A tyrosine on one strand of guanylate kinase sits in the middle of this binding site, offering a ring to lean on and a hydroxyl for hydrogen bonds. Facing it is a 64-residue helical minibinder.

Target sequence: MSKKPGLTVLAGPTAVGKGTVSTYIRDNYPEVWLSVSATTREPRPGEQDGVHYFFKSAEEFDALVARGELLEWAVVHGRNRYGTLRSTVDAAIADGRSVLLEIDLQGARQVKQAVPEAQFVFLAPPSWEEMVRRLVGRGTETAEEQQQRLETAKLELAAEPEFDHTVINDDVRRAADELVSLMGLTPHPH

Starting binder: MKYFKSEEELLKERDKFFIKWLKENGIDVEEFKASTRPGSFTYKALDLYEKLWDLFEEYVESLQ

Structure prediction before any mutation:
Amino acid sequence: MSKKPGLTVLAGPTAVGKGTVSTYIRDNYPEVWLSVSATTREPRPGEQDGVHYFFKSAEEFDALVARGELLEWAVVHGRNRYGTLRSTVDAAIADGRSVLLEIDLQGARQVKQAVPEAQFVFLAPPSWEEMVRRLVGRGTETAEEQQQRLETAKLELAAEPEFDHTVINDDVRRAADELVSLMGLTPHPH
Amino acid sequence: MKYFKSEEELLKERDKFFIKWLKENGIDVEEFKASTRPGSFTYKALDLYEKLWDLFEEYVESLQ
Repeated sequence: MSKKPGLTVLAGPTAVGKGTVSTYIRDNYPEVWLSVSATTREPRPGEQDGVHYFFKSAEEFDALVARGELLEWAVVHGRNRYGTLRSTVDAAIADGRSVLLEIDLQGARQVKQAVPEAQFVFLAPPSWEEMVRRLVGRGTETAEEQQQRLETAKLELAAEPEFDHTVINDDVRRAADELVSLMGLTPHPH
Repeated sequence: MKYFKSEEELLKERDKFFIKWLKENGIDVEEFKASTRPGSFTYKALDLYEKLWDLFEEYVESLQ
């Protein structure tokens, strides 16, 4: 592998383990910068600007949207906006880092419109049966809520062909090794 | 916030509240923590994170 992608987008269905794989990579590969969101919500106790989020006023965020300076964004919980700043991605790449952007499908689709040259990686479960096992049997859910989550998972899995590569999360280290190789990095020995 | 003596105490109680809720609702605690870490962009995880903060704040208000 001689070419190193600047931006890699990691998506996949709920409960597939995207966060666990991303955290493993961040903790073991200092060349990787795991992207940090901008948000319009106020900092919560223990949060620091530029570390946990880039905190923006509503007016600042509106200006960023109008100028096309967000690669993707959404309204979360009906009130707060979150998004990925083009400038923070560009800065990390200019600093020699590989950027990993862990995101939902709707965010990945926005990034594909904005940065079609990015590398899009889908994290998949080992099997549908494993996905069902992870989604079924949660706490106080009704049968109808459970069925809705299964239907959503099927739609999410159906998005796999939209991606350049698929990585199976059968083991966090193995999946992380494969992902870092796709990012142009050499996996650490086991 | 005003109920706790320090930010550290508040965050400790927040964590206990979150862990209890997640377990009662069949959600893996470590996956939740990984999905809501700094820089996470999974909007489903963020939606849950904000819901849990709302619930925790309601809980704290009920103690006053």

That tyrosine, the target's Y82, meets the binder's third helix, while the loop before that helix lies along the target's E102 and I103. All structures and outcomes here are computed predictions, not measurements. Mutations are always in the binder, and each variant is built on and compared with the reference, the best design so far.

The predicted affinity of the N25D/E31H/L46W variant comes out far behind the starting design's. In the reference, the binder's E31 hydrogen-bonds to target T20 and its L46 rests on target Y82. Tryptophan may be too bulky there, but the variant has no reliable pose to check.

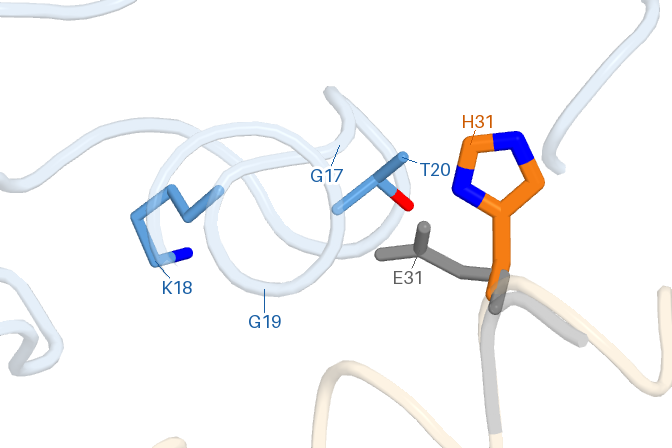
E31H beside target G17 to T20, with the old side chain gray, the new one orange and the target blue. Dashes in these pictures mark polar contacts in a single prediction; the discussion ignores those that don't recur across predictions.

When F41K/T42N/K44N/W53Q is modeled, the complex is destabilized. The binder's loop residues F41 and T42 normally cover target E102 and I103, and its W53 lies against target R44. Polar replacements plausibly weaken that packing, though no clear binding mode emerges.

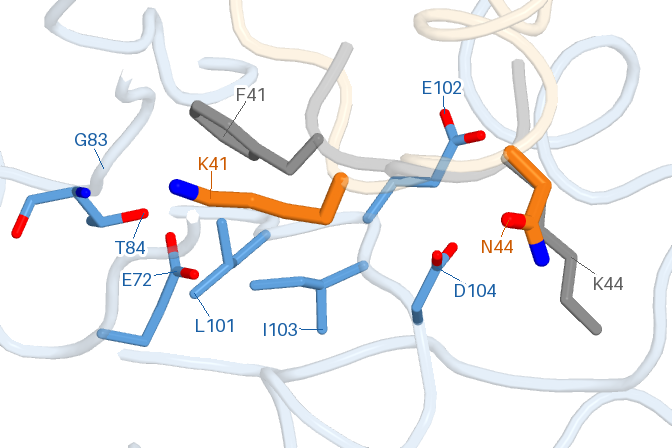
F41K and K44N laid onto the reference pose, near target E72 and L101 to D104.

Given A34V/K44E/L46A, the binder is predicted to bind better. In helix 3, the smaller A46 touches target V76 as well as Y82, while E44 keeps the hydrogen bond to target T14 but gives up a salt bridge to target E156. The binder's G39 gains backbone hydrogen bonds to target S37, suggesting a better-seated loop. All three mutations carry forward, sharing the credit.

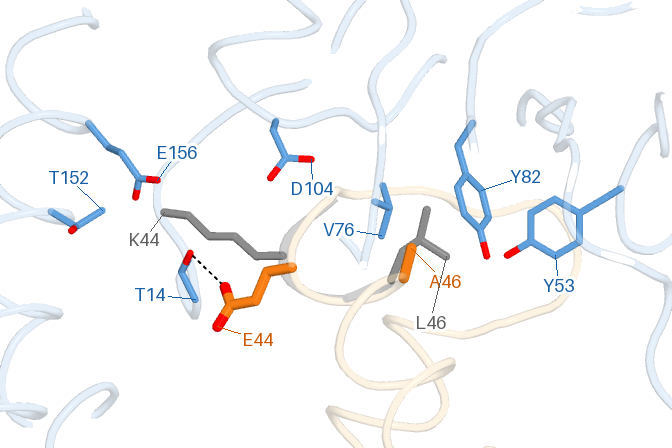
K44E and L46A with target T14, V76, Y82 and E156.

Swapping in E7S/L11N/V34Y/Y43K is expected to leave a far weaker binder, and no dependable pose is found. The binder's E7 and L11 hold helix 1 against target P45 in the reference, and its Y43 sits on target A74 and D104. A flexible, charged lysine is probably a poor substitute for that ring.

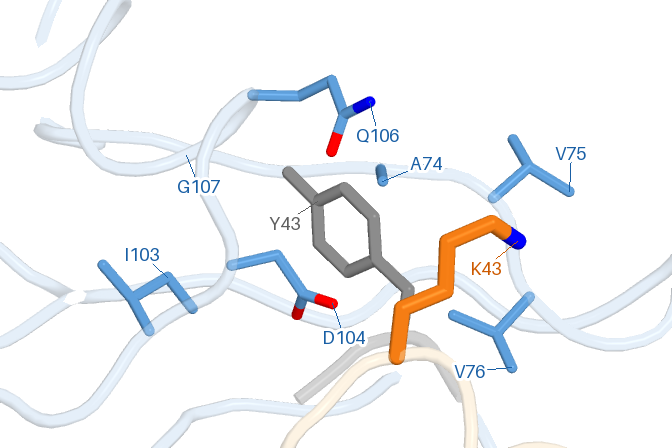
Y43K laid onto the reference pose, among target A74, V76 and D104.

Set against the reference, E31I/F41L/A45E falls far behind in predicted affinity. Binder position 31 loses a salt bridge to target R138, and position 41 trades packing on target E72, V76 and Y82 for a backbone hydrogen bond to target Y53. The whole binder shifts and its E7 leaves target P45, so the cause is hard to localize.

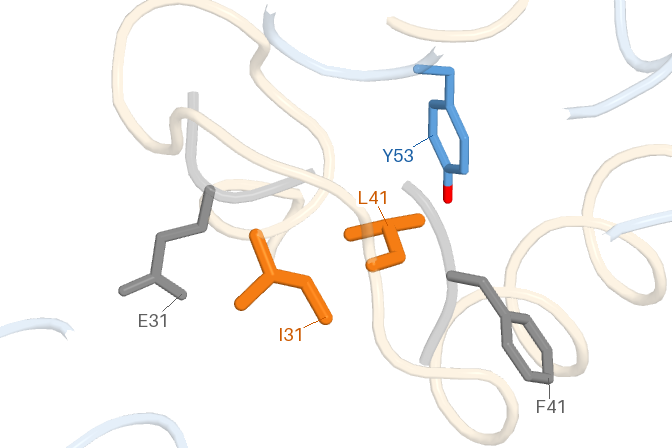
F41L and E31I with target Y53, the old binder laid onto the new pose.

Modeling E7V/Y43M/E50Y strongly destabilizes the complex, leaving its geometry uncertain. The reference's E50, on helix 3, forms a salt bridge with target R79 and hydrogen bonds with target N80 and Y82. A large, neutral tyrosine is unlikely to reproduce that network, and losing the Y43 ring may add to the cost.

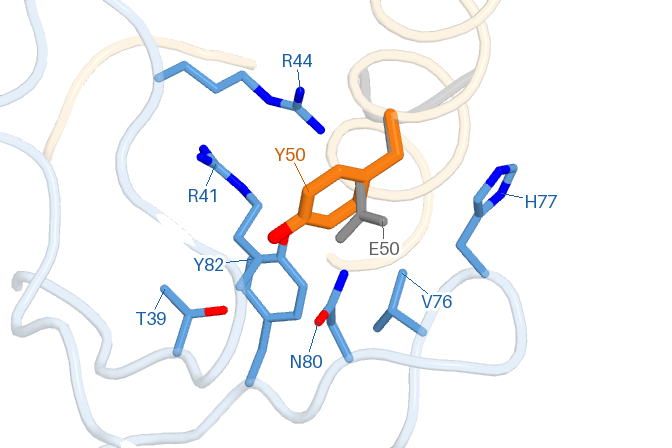
E50Y laid onto the reference pose, near target R41, H77, N80 and Y82.

With E30S/P38I/F41L/A45E, the binder is predicted to bind better. Its loop residue I38 reaches target Y53 as well as H52, which proline already touched, so the branched side chain may add useful packing. The binder's L41 only grazes target Y53, and its E45 sits near the like-charged target E102. Both also appeared in a much weaker variant, so context evidently matters. This becomes the reference.

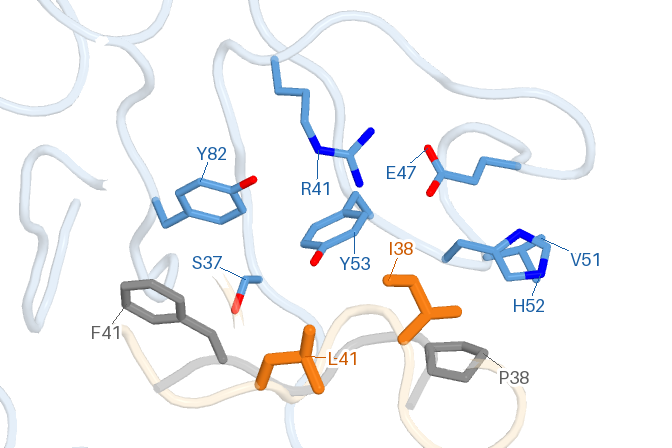
F41L and P38I with target S37, V51, H52 and Y53.

Introducing E7H/N25Q/T42R makes a far weaker binder in the prediction, with no settled pose. The reference's T42 fits against target E102 and I103. Arginine might seem a natural partner for that glutamate, but it may not fit, and the binder's E7 contacts with target P45 and G46 are also at risk.

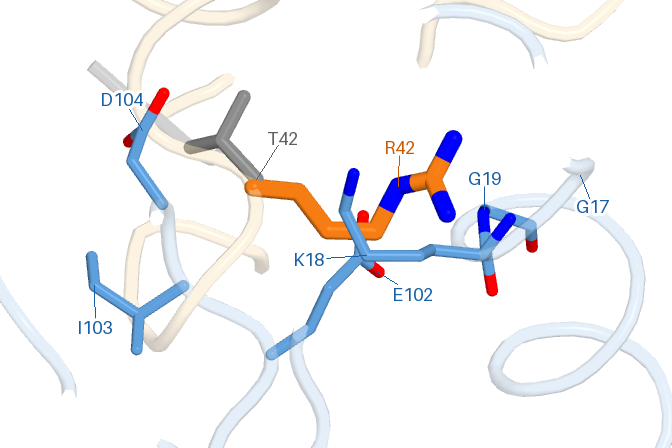
T42R laid onto the reference pose, beside target E102, I103 and D104.

The computed affinity of E31K/I38N/E44M comes out far behind, and its placement is unclear. Asparagine offers less nonpolar surface to target H52 and Y53, and methionine is a poor hydrogen-bonding partner for target T14. Either could contribute, as could the charge reversal near target T20.

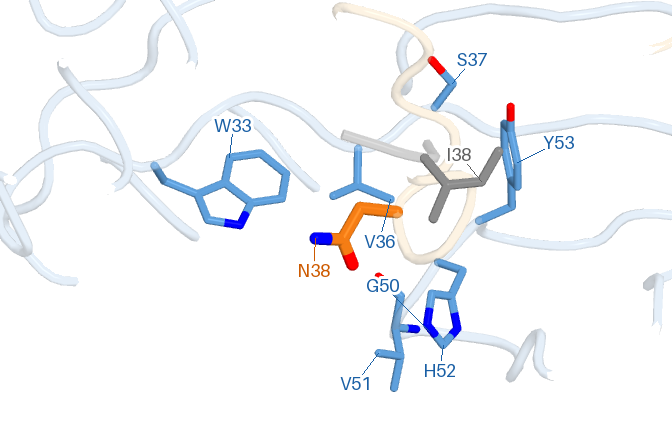
I38N laid onto the reference pose, near target V51, H52 and Y53.

When V29P/E31I/I38P is modeled, the complex is destabilized. Binder position 31 loses its hydrogen bond to target T20, and the restored P38 contacts target R26 and V51 instead of H52 and Y53. Next door, the binder's R37 loses its salt bridge to target E102, hinting that the loop sits less well.

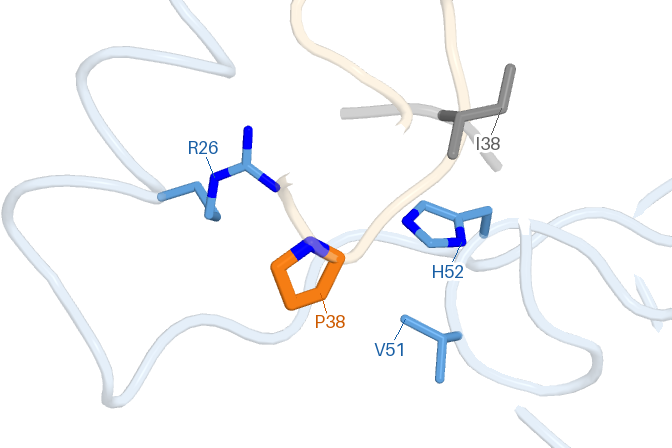
I38P with target R26, V51 and H52, the old binder laid onto the new pose.

Given N25D/E44K/D47S, the binder is expected to bind worse. Its K44 regains the salt bridge to target E156, and its D25 adds a backbone hydrogen bond to target T140. However, S47 only brushes target H77, whose backbone and side chain both hydrogen-bond to the reference's D47. That loss may outweigh the gains.

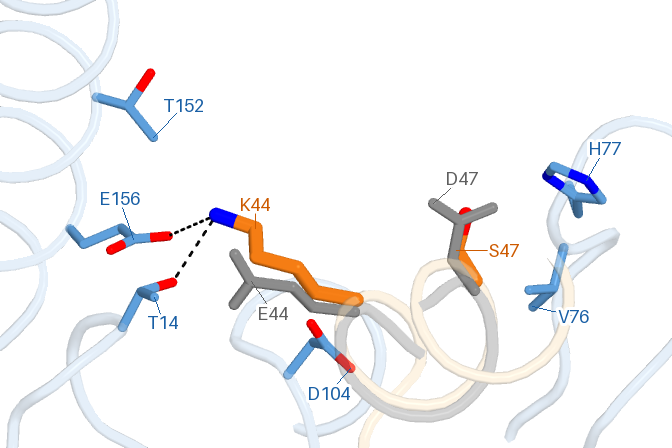
E44K and D47S with target T14, H77, D104 and E156.

Swapping in S40A/W53Q/D54N is predicted to weaken binding greatly, and no trustworthy pose remains. Alanine lacks the hydroxyl that bonds to the backbone of target S35. Glutamine removes the broad ring lying on target R44 and P45, and asparagine removes the charge paired with target R79. Any of these could matter.

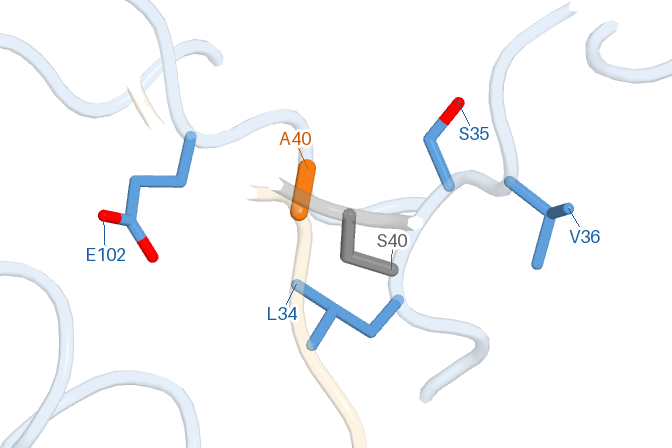
S40A laid onto the reference pose, beside target L34, S35 and V36.

In predicted affinity, E7G/E31L/R37V/G39N trails the reference by a long way. Valine cannot replace the salt bridge from binder R37 to target E102. The binder's G39 pairs its backbone with target S37 and H52, a close approach that a side chain might obstruct, although the variant's pose is too uncertain to tell.

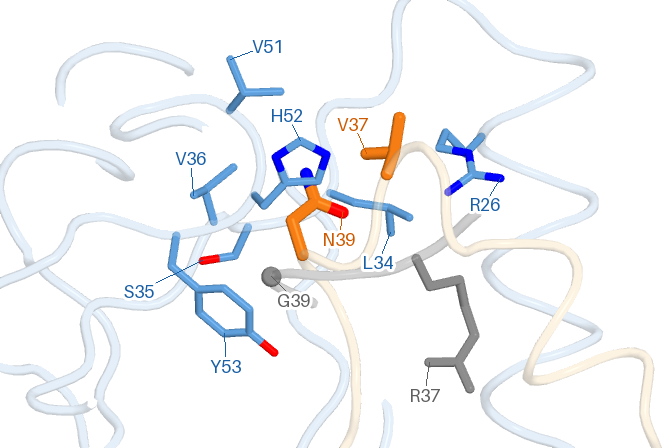
G39N and R37V with target R26, L34, S35 and H52.

Modeling R37P/E44L/D47V/D54A destabilizes the complex severely, with no convincing arrangement left. In the reference, these side chains make salt bridges or hydrogen bonds with target E102, T14, H77 and R79. Nonpolar replacements would presumably leave those groups without partners.

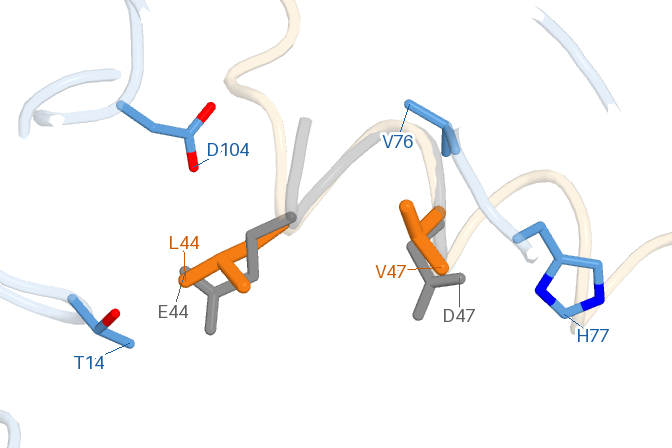
E44L and D47V laid onto the reference pose, near target T14, H77 and D104.

With E44K/E45A/A46L, which restores three starting residues, the binder is predicted to bind worse. Like-charge pairings with target D104 and E102 disappear, and the binder's L46 reaches target Y53, all of which looks helpful. The cost may lie in the loop, where the binder's R37 loses its salt bridge to target E102.

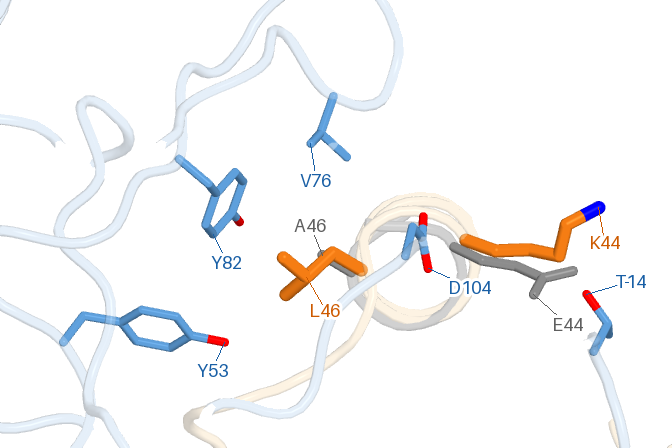
E44K and A46L with target T14, Y53, Y82 and D104.

Introducing Y43F/E50D/K51S leaves a weaker predicted binder. Without the hydroxyl, its F43 keeps much of the ring packing but loses hydrogen bonds to target E72 and Q106. Its shorter D50 pairs with target R41 and R44 instead of R79. Its S51 gains a hydrogen bond to target H77, apparently not enough to compensate.

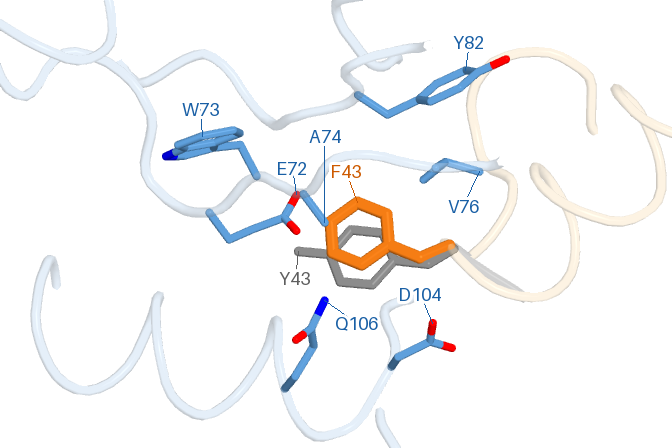
Y43F among target E72, A74, V76, Y82 and Q106.

The predicted affinity of V29P/E31I/S35L comes out ahead, and these mutations are kept. None of the new helix 2 residues steadily touches the target, so direct contacts do not explain the gain. The helix may sit differently, since the binder's K33 now meets target T23 and forms a salt bridge with target D27. V29P/E31I lost ground earlier alongside I38P, which points to L35, I38 or both as the difference.

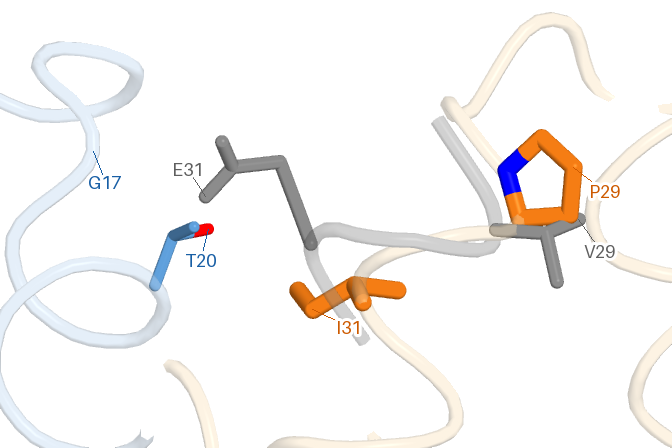
E31I and V29P with target G17 and T20.

This is the best design overall, with a confidently modeled interface and far better predicted binding than the start. It carries V29P/E30S/E31I/A34V/S35L/P38I/F41L/K44E/A45E/L46A.

Final binder: MKYFKSEEELLKERDKFFIKWLKENGIDPSIFKVLTRIGSLTYEEADLYEKLWDLFEEYVESLQ

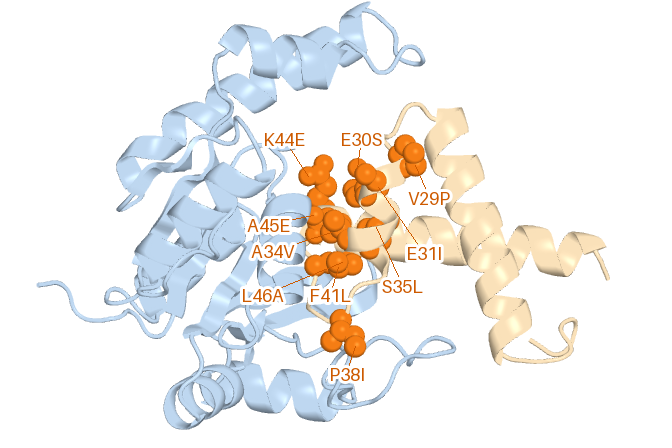
The final complex, with the target pale blue, the binder pale orange and side chains that differ from the start as orange spheres.

The predictions favor a binder whose third helix matches the target's polar groups. That means tyrosine at 43, packed near target V76 and bonded to target E72, and acidic side chains at 47, 50 and 54 for target H77, R79, N80 and Y82. Glutamate at 44 and a small alanine at 46 do well together, while tryptophan at 53 covers target R44 and P45.

In the binder's loop, they favor arginine at 37 for target E102, a branched nonpolar residue at 38, and compact glycine, serine and threonine at 39, 40 and 42. The binder's E7, L10 and L11 hold helix 1 on target P45. They disfavor enlarging the compact loop residues, stripping helix 3 of its acids or replacing Y43. Because every variant changes several residues, these preferences are inferences, best tested in the design that will carry them.